User: The target is a PqqD family protein from Thermomonas sp.

Target sequence: MEHRRLRRSPDALATQVDGDIMMLVLSTGMYHSLSGVAARIWEVLETPSTLDEISARIAEEYGVSLEQCRMDTQAFLADLSRAGLVDDFA

Starting nanobody, numbered sequentially like the target: QVQLVESGGGLVQAGGSLRLSCAVSGRTDRISYAGWFRQAPGKEREFVATIDWNGGSTLYADSVKGRFTISRDTAKNMVFLQMNSLKIEDTALYYCAVSFVYSSDDSGYRIPIIYWGQGTQVTVSS

A model of the two together, with the target as the first chain:
Amino acid sequence: MEHRRLRRSPDALATQVDGDIMMLVLSTGMYHSLSGVAARIWEVLETPSTLDEISARIAEEYGVSLEQCRMDTQAFLADLSRAGLVDDFA
Amino acid sequence: QVQLVESGGGLVQAGGSLRLSCAVSGRTDRISYAGWFRQAPGKEREFVATIDWNGGSTLYADSVKGRFTISRDTAKNMVFLQMNSLKIEDTALYYCAVSFVYSSDDSGYRIPIIYWGQGTQVTVSS
């Protein structure tokens, strides 16, 4: 996971609504919303990125501990993957 | 995969009561808030009520204060909306939503995602 590049899933349709991101996963028909730092992580994933790359950017942008940010980001990305919102870039 | 299933909607006469339920399944260890929203035909989706998952504090739209009560069962991952003194203008599709947050409250930042249910219809007749 830590060395793999993650990308926005092509199965996820996303649009911005008032600074939040509203997403529909086509295969499940489920809607999701991202705000705040979660929306920023989605923006970073416009370019396929590793956990370490994402965590470093977020920790710097928000002035938070890199170690804590990596743990939080890893848990978030794992749940995005389970929801079909991100997958591996191969 | 997290899924939300609403139930308890239906047809009820004005002045009556309904209790909506929302079952949250899958990975549920990070629920921070739960809430109910509604959308009437031709109108925007509007906030109804939220509950802080751990602390239990609640917030209500002015239009439902004193009539609706949100609650949750954290052991069963259930969210409820008790609707009393129903009015015709309460007719809407009611959605359950849960917010997951991937940072501690004191970390200085939040990473939230909201999962939405498909909705359950409430129709109030005269």

Advisor: All structures and binding outcomes here are computed predictions, not measurements.

User: Hypothetically, would changing the binder's glycine 108 to tyrosine make binding worse or better?

Advisor: Worse, by prediction. Gly108, in the CDR3 loop, has no steady target contact, and with tyrosine the binder cannot be placed confidently. The contacts don't explain why. The starting design remains the current lead.

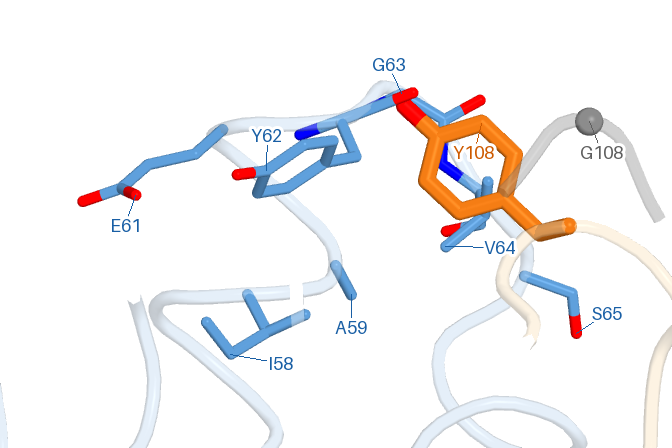
Glycine 108 to tyrosine, overlaid on the earlier pose, with the old residue gray, the new orange, and target residues including Tyr62 and Val64 blue. These views use one predicted model apiece and draw its polar contacts as dashes; the text goes by what most predictions agree on, which may be fewer bonds.

User: Judge serine 103 to phenylalanine with isoleucine 113 to leucine, both in CDR3: does predicted binding drop?

Advisor: No, it is predicted to climb, and both replacements carry forward. Ser103 grazes target Asp72, and Phe103 only brushes Asp72 and Gln68. Ile113 rests on target His32 and Leu34, whereas Leu113 meets Leu34, Phe76 and Leu80. That hydrophobic patch plausibly suits leucine, but this design cannot separate the two effects.

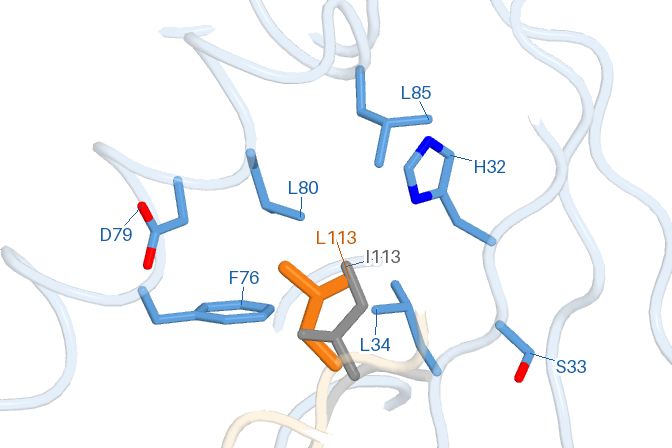
Isoleucine 113 to leucine, with target His32, Leu34, Phe76 and Leu80.

User: Can a design with arginine 110 to proline out-bind the current lead?

Advisor: No, it is predicted to fall short. In CDR3, Arg110 shares a backbone hydrogen bond with target Val37, which Pro110 merely grazes. Proline has no amide hydrogen and restricts the backbone, either of which could cost that bond.

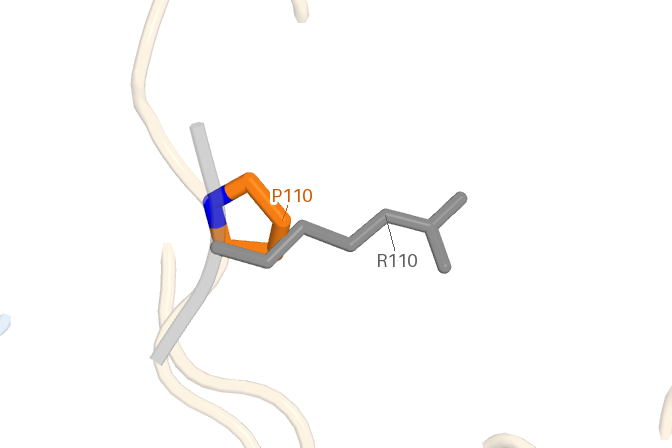
Arginine 110 to proline, with no target residue near enough to draw.

User: With tyrosine 102 to serine, would the binder hold on more firmly?

Advisor: No, far less firmly, the prediction says. Tyr102 in CDR3 lies against target Asp72, Ala75, Phe76 and Asp79, and hydrogen-bonds to Asp79. The serine design finds no reliable placement, probably because so short a side chain cannot cover that helix face.

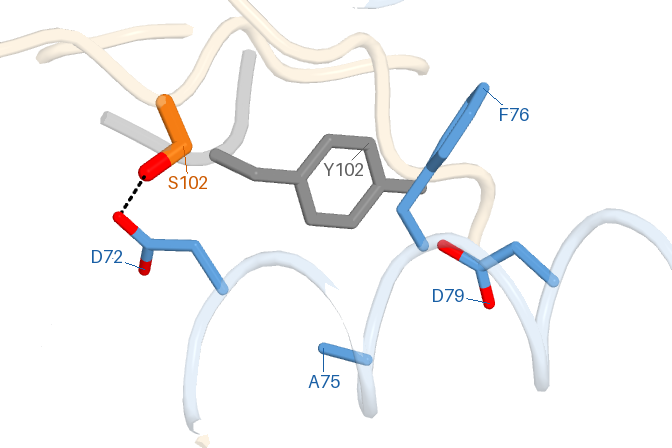
Tyrosine 102 to serine, with target Asp72, Ala75, Phe76 and Asp79.

User: Is tyrosine 109 to glutamine expected to enhance or reduce affinity?

Advisor: It is expected to reduce it greatly. Tyr109 in CDR3 leans on target Val37 and Val64, while the glutamine design has no dependable docked structure. A flexible polar amide is likely a poor substitute for a ring against two valines.

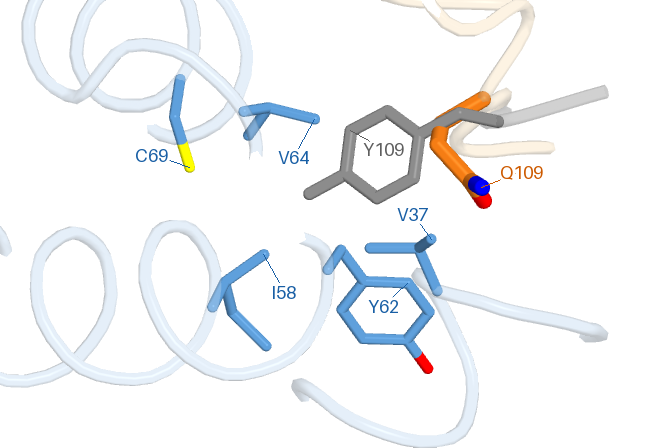
Tyrosine 109 to glutamine, with target Val37, Tyr62 and Val64.

User: If the current lead acquires proline 112 to glycine, which way would binding move?

Advisor: Upward, as modelled, making this the current lead. Pro112 in CDR3 sits against target Ser35, whereas Gly112 forms a backbone-to-backbone hydrogen bond with it. Binder Arg110 also gains a hydrogen bond to Ser35, though binder Leu113 loses target Leu34. Glycine's amide hydrogen and flexibility probably help the loop pair with the target strand.

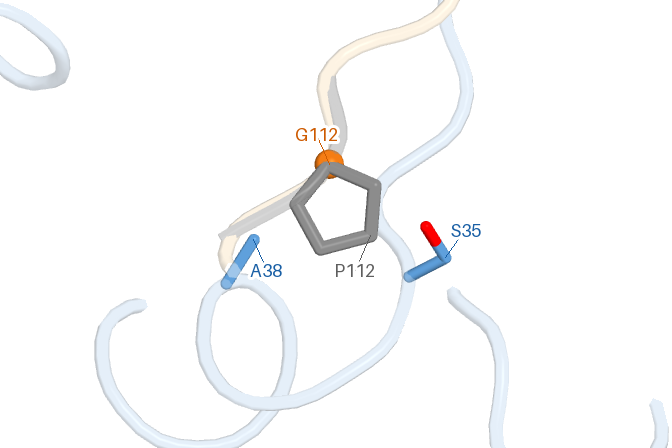
Proline 112 to glycine, with target Ser35 and Ala38.

User: Would tyrosine 115 to proline make this binder worse or better?

Advisor: Far worse, in the prediction. Tyr115, at the end of CDR3, rests against target His32, and with proline no trustworthy complex emerges. Proline removes the aromatic ring and may also distort the neighboring backbone that pairs with the target.

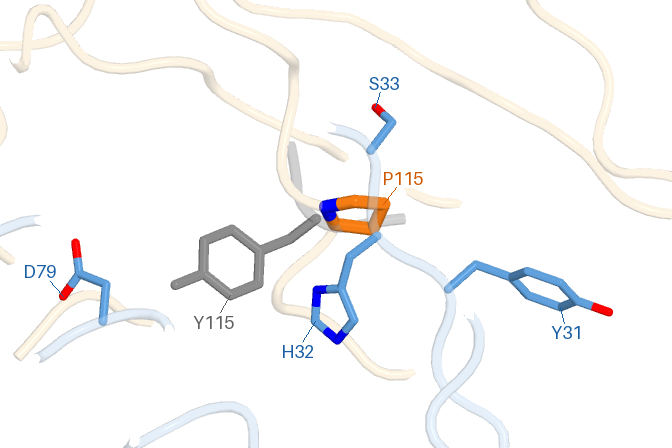
Tyrosine 115 to proline, with target Tyr31, His32 and Ser33.

User: Consider tyrosine 102 to phenylalanine with glycine 112 to asparagine: does binding drop?

Advisor: Yes, predicted binding drops sharply, and the binder's position becomes uncertain. Phe102 lacks the hydroxyl for hydrogen bonding to target Asp79, while Asn112 adds bulk where the binder's backbone meets target Ser35. Either or both could be responsible.

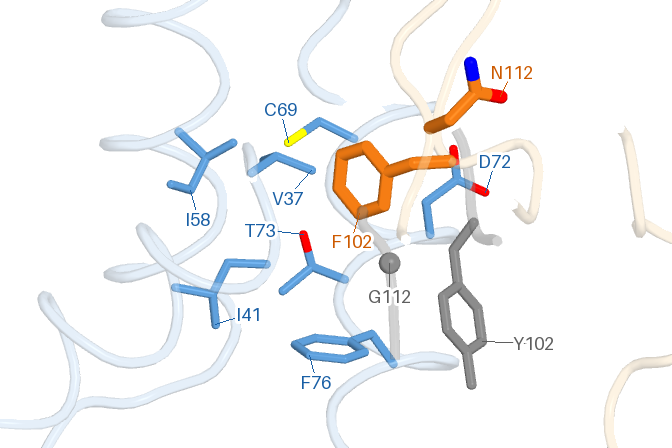
Tyrosine 102 to phenylalanine and glycine 112 to asparagine, with target Val37, Asp72 and Phe76.

User: Can the design with isoleucine 111 to leucine beat the current lead?

Advisor: No, its computed binding falls far short. Ile111 in CDR3 nestles among target Val37, Ala38, Asp72 and Phe76. Leucine keeps all but Asp72, yet binder Arg110 and Gly112 lose their hydrogen bonds to target Ser35. Moving the side chain's branch point seems to unsettle the adjoining loop.

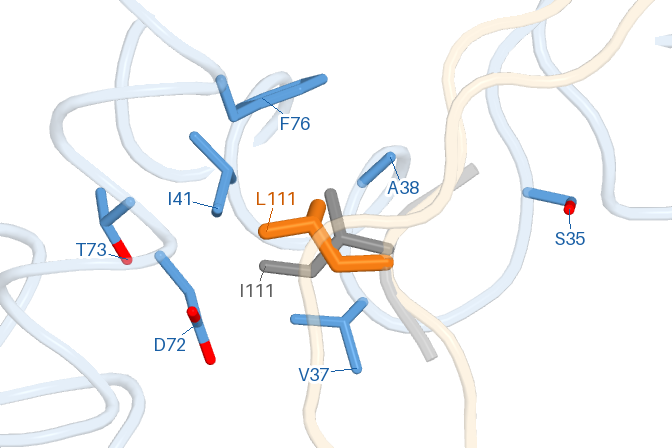
Isoleucine 111 to leucine, with target Ser35, Val37, Ala38 and Phe76.

User: Given tyrosine 109 to threonine and leucine 113 to tyrosine, would the binder grip more firmly?

Advisor: No, its modelled grip is much weaker. In the current lead, Tyr109 covers target Val37 and Val64, and Leu113 meets target His32, Phe76 and Leu80. The new design has no convincing bound arrangement. Threonine may be too short or tyrosine too bulky, but neither is tested alone.

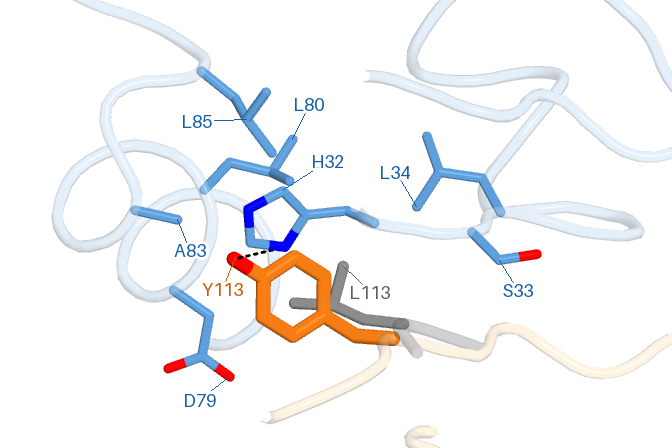
Leucine 113 to tyrosine, with target His32, Leu34 and Leu80.

User: Should serine 104 to threonine be expected to raise or lower affinity?

Advisor: It is expected to do neither, so serine stays. Ser104 in CDR3 has no lasting target contact. Thr104 touches target Gln68 and makes a backbone hydrogen bond to Asp72, but these additions bring no evident benefit.

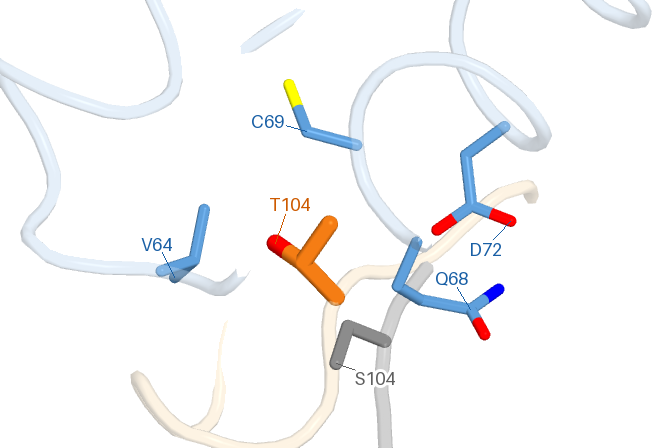
Serine 104 to threonine, with target Gln68 and Asp72.

User: Suppose the current lead takes phenylalanine 103 to serine: where does binding go?

Advisor: Up, by prediction, and this reversal is kept. Either residue only skims target Asp72, so the contacts don't explain the gain, though a small polar group may suit that acidic neighbor better. This suggests that Leu113 drove the earlier paired improvement.

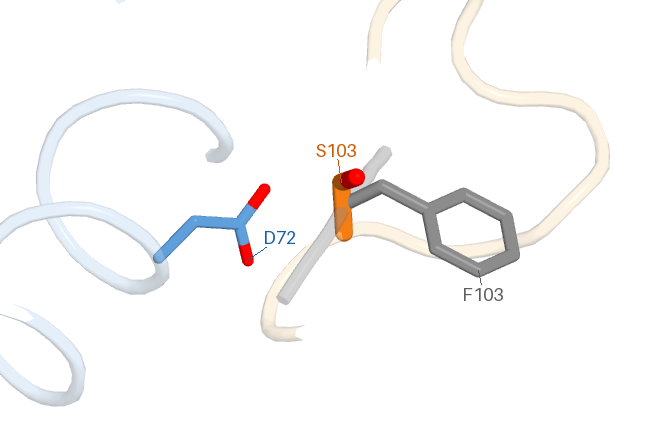
Phenylalanine 103 to serine, with target Asp72.

User: Hypothetically, is binding worse or better after leucine 113 to alanine?

Advisor: Much worse, as computed. Leu113 presses against target Phe76 and Leu80. Ala113 only brushes target Ser33, Leu34 and Phe76, and the binder shifts position. A methyl group appears too small to fill this hydrophobic site.

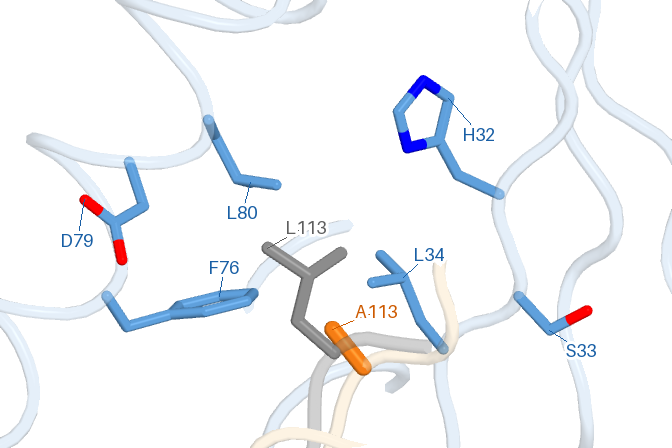
Leucine 113 to alanine, with target Leu34, Phe76 and Leu80.

User: Judge leucine 113 to phenylalanine: does binding fall?

Advisor: Yes, it is predicted to fall steeply. Leucine's fit against target Phe76 and Leu80 gives way to an uncertain complex. Hydrophobicity alone seems insufficient, and the rigid ring may be too large for the space.

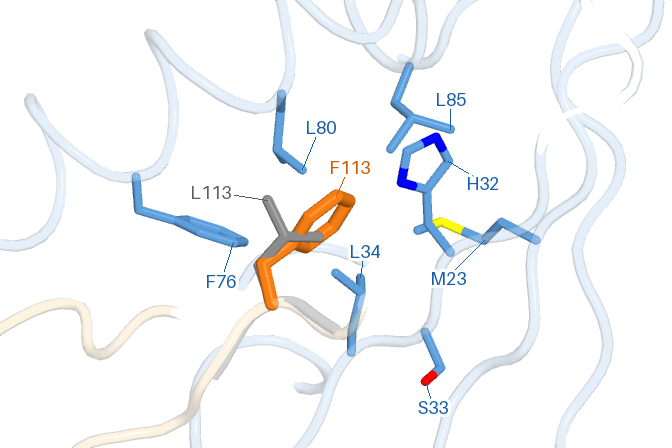
Leucine 113 to phenylalanine, overlaid on the earlier pose, with target Leu34, Phe76 and Leu80.

User: Can a design carrying serine 99 to glutamate out-bind the current lead?

Advisor: Yes, it is predicted to, and it becomes the current lead. Ser99, at the start of CDR3, makes no consistent target contact, and Glu99 only just reaches target Ser35. So faint a contact leaves the gain unexplained, though glutamate might help support the loop's shape.

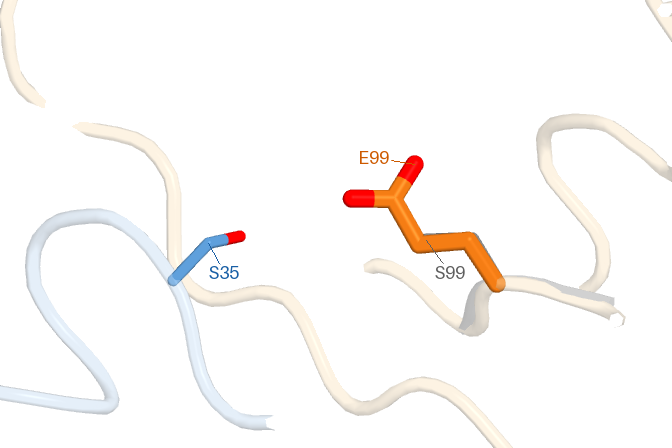
Serine 99 to glutamate, with target Ser35.

User: Would tyrosine 102 to leucine plus serine 103 to threonine give a firmer hold?

Advisor: No, the predicted hold is far looser, with no reliable docking. Leu102 gives up the ring against target Ala75 and Phe76 and the hydrogen bond to Asp79, whereas Thr103 replaces a serine that hardly meets target Asp72. Losing tyrosine is the likelier cause, although this design doesn't isolate it.

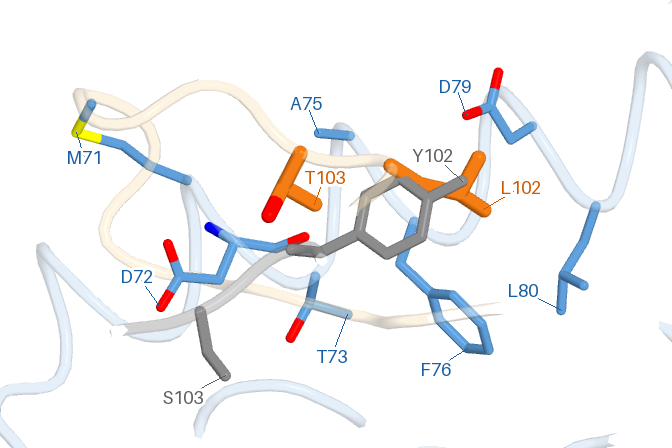
Tyrosine 102 to leucine and serine 103 to threonine, overlaid on the earlier pose, with target Asp72, Phe76 and Asp79.

User: On the current lead, is glycine 108 to tyrosine expected to enhance or reduce affinity?

Advisor: Neither is expected, and glycine stays. Gly108 now lightly touches target Val37 and Tyr62, and Tyr108 settles against Tyr62. The same replacement sets the starting design back, so its effect apparently depends on the surrounding loop.

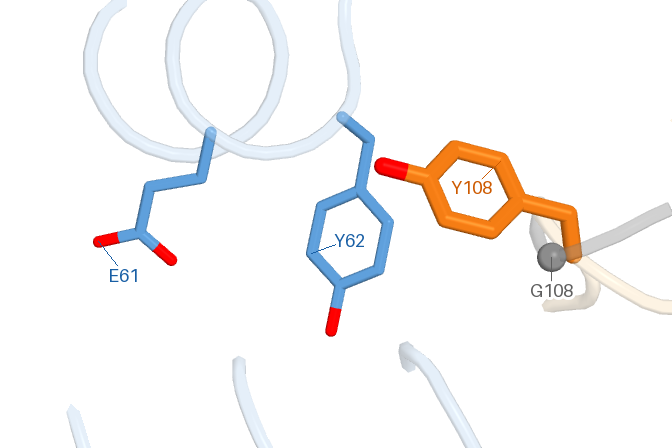
Glycine 108 to tyrosine, with target Glu61 and Tyr62.

User: If the current lead acquires tyrosine 115 to glutamine, which direction would binding take?

Advisor: Downward, the prediction suggests. Gln115 keeps tyrosine's contact with target His32 and adds a hydrogen bond to it. Elsewhere, binder Arg27 gains contact with target Asp79, but binder Gln118 loses its hydrogen bond to the backbone of target Gly29. The new contacts apparently don't make up for that bond and the aromatic ring.

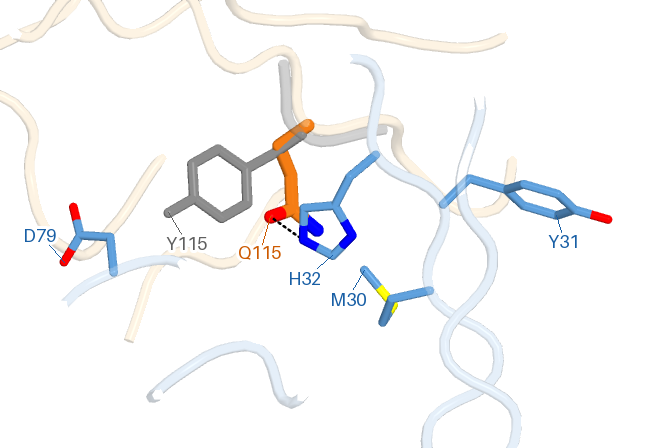
Tyrosine 115 to glutamine, with target Tyr31, His32 and Asp79.

User: Which design is best overall, and what does this target want?

Advisor: The best combines serine 99 to glutamate, proline 112 to glycine and isoleucine 113 to leucine. It is predicted to bind far better than the start, with a confidently modelled interface.

Final sequence: QVQLVESGGGLVQAGGSLRLSCAVSGRTDRISYAGWFRQAPGKEREFVATIDWNGGSTLYADSVKGRFTISRDTAKNMVFLQMNSLKIEDTALYYCAVEFVYSSDDSGYRIGLIYWGQGTQVTVSS

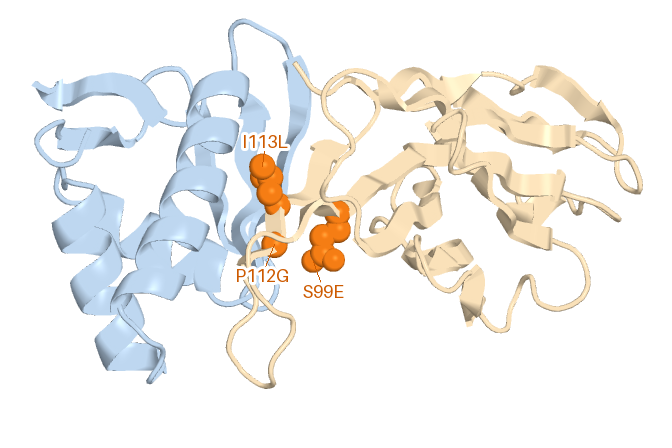
The final complex, with the target pale blue, the binder pale orange and side chains that differ from the start as orange spheres.

The predictions favor a CDR3 that pairs its backbone with the target while covering the nearby helices. Binder Arg110, Gly112 and Ile114, along with framework Trp116, form backbone hydrogen bonds with target Val37, Ser35, Ser33 and Tyr31, respectively. Arg27 in CDR1 adds a salt bridge to target Asp79.

For binder side chains, they favor tyrosine at 102 against target Phe76 and Asp79, at 109 against Tyr62 and Val64, and at 115 against His32. The hydrophobic surface around target Phe76 appears selective about shape, preferring isoleucine at binder position 111 and leucine at 113. Glutamate at 99 and serine at 103 are favored despite little contact.

The predictions argue against proline at binder positions 110, 112 or 115, against leucine at 111, against alanine or an aromatic ring at 113, and against giving up the interface tyrosines. Extra contacts from 104 or 108 bring no predicted gain.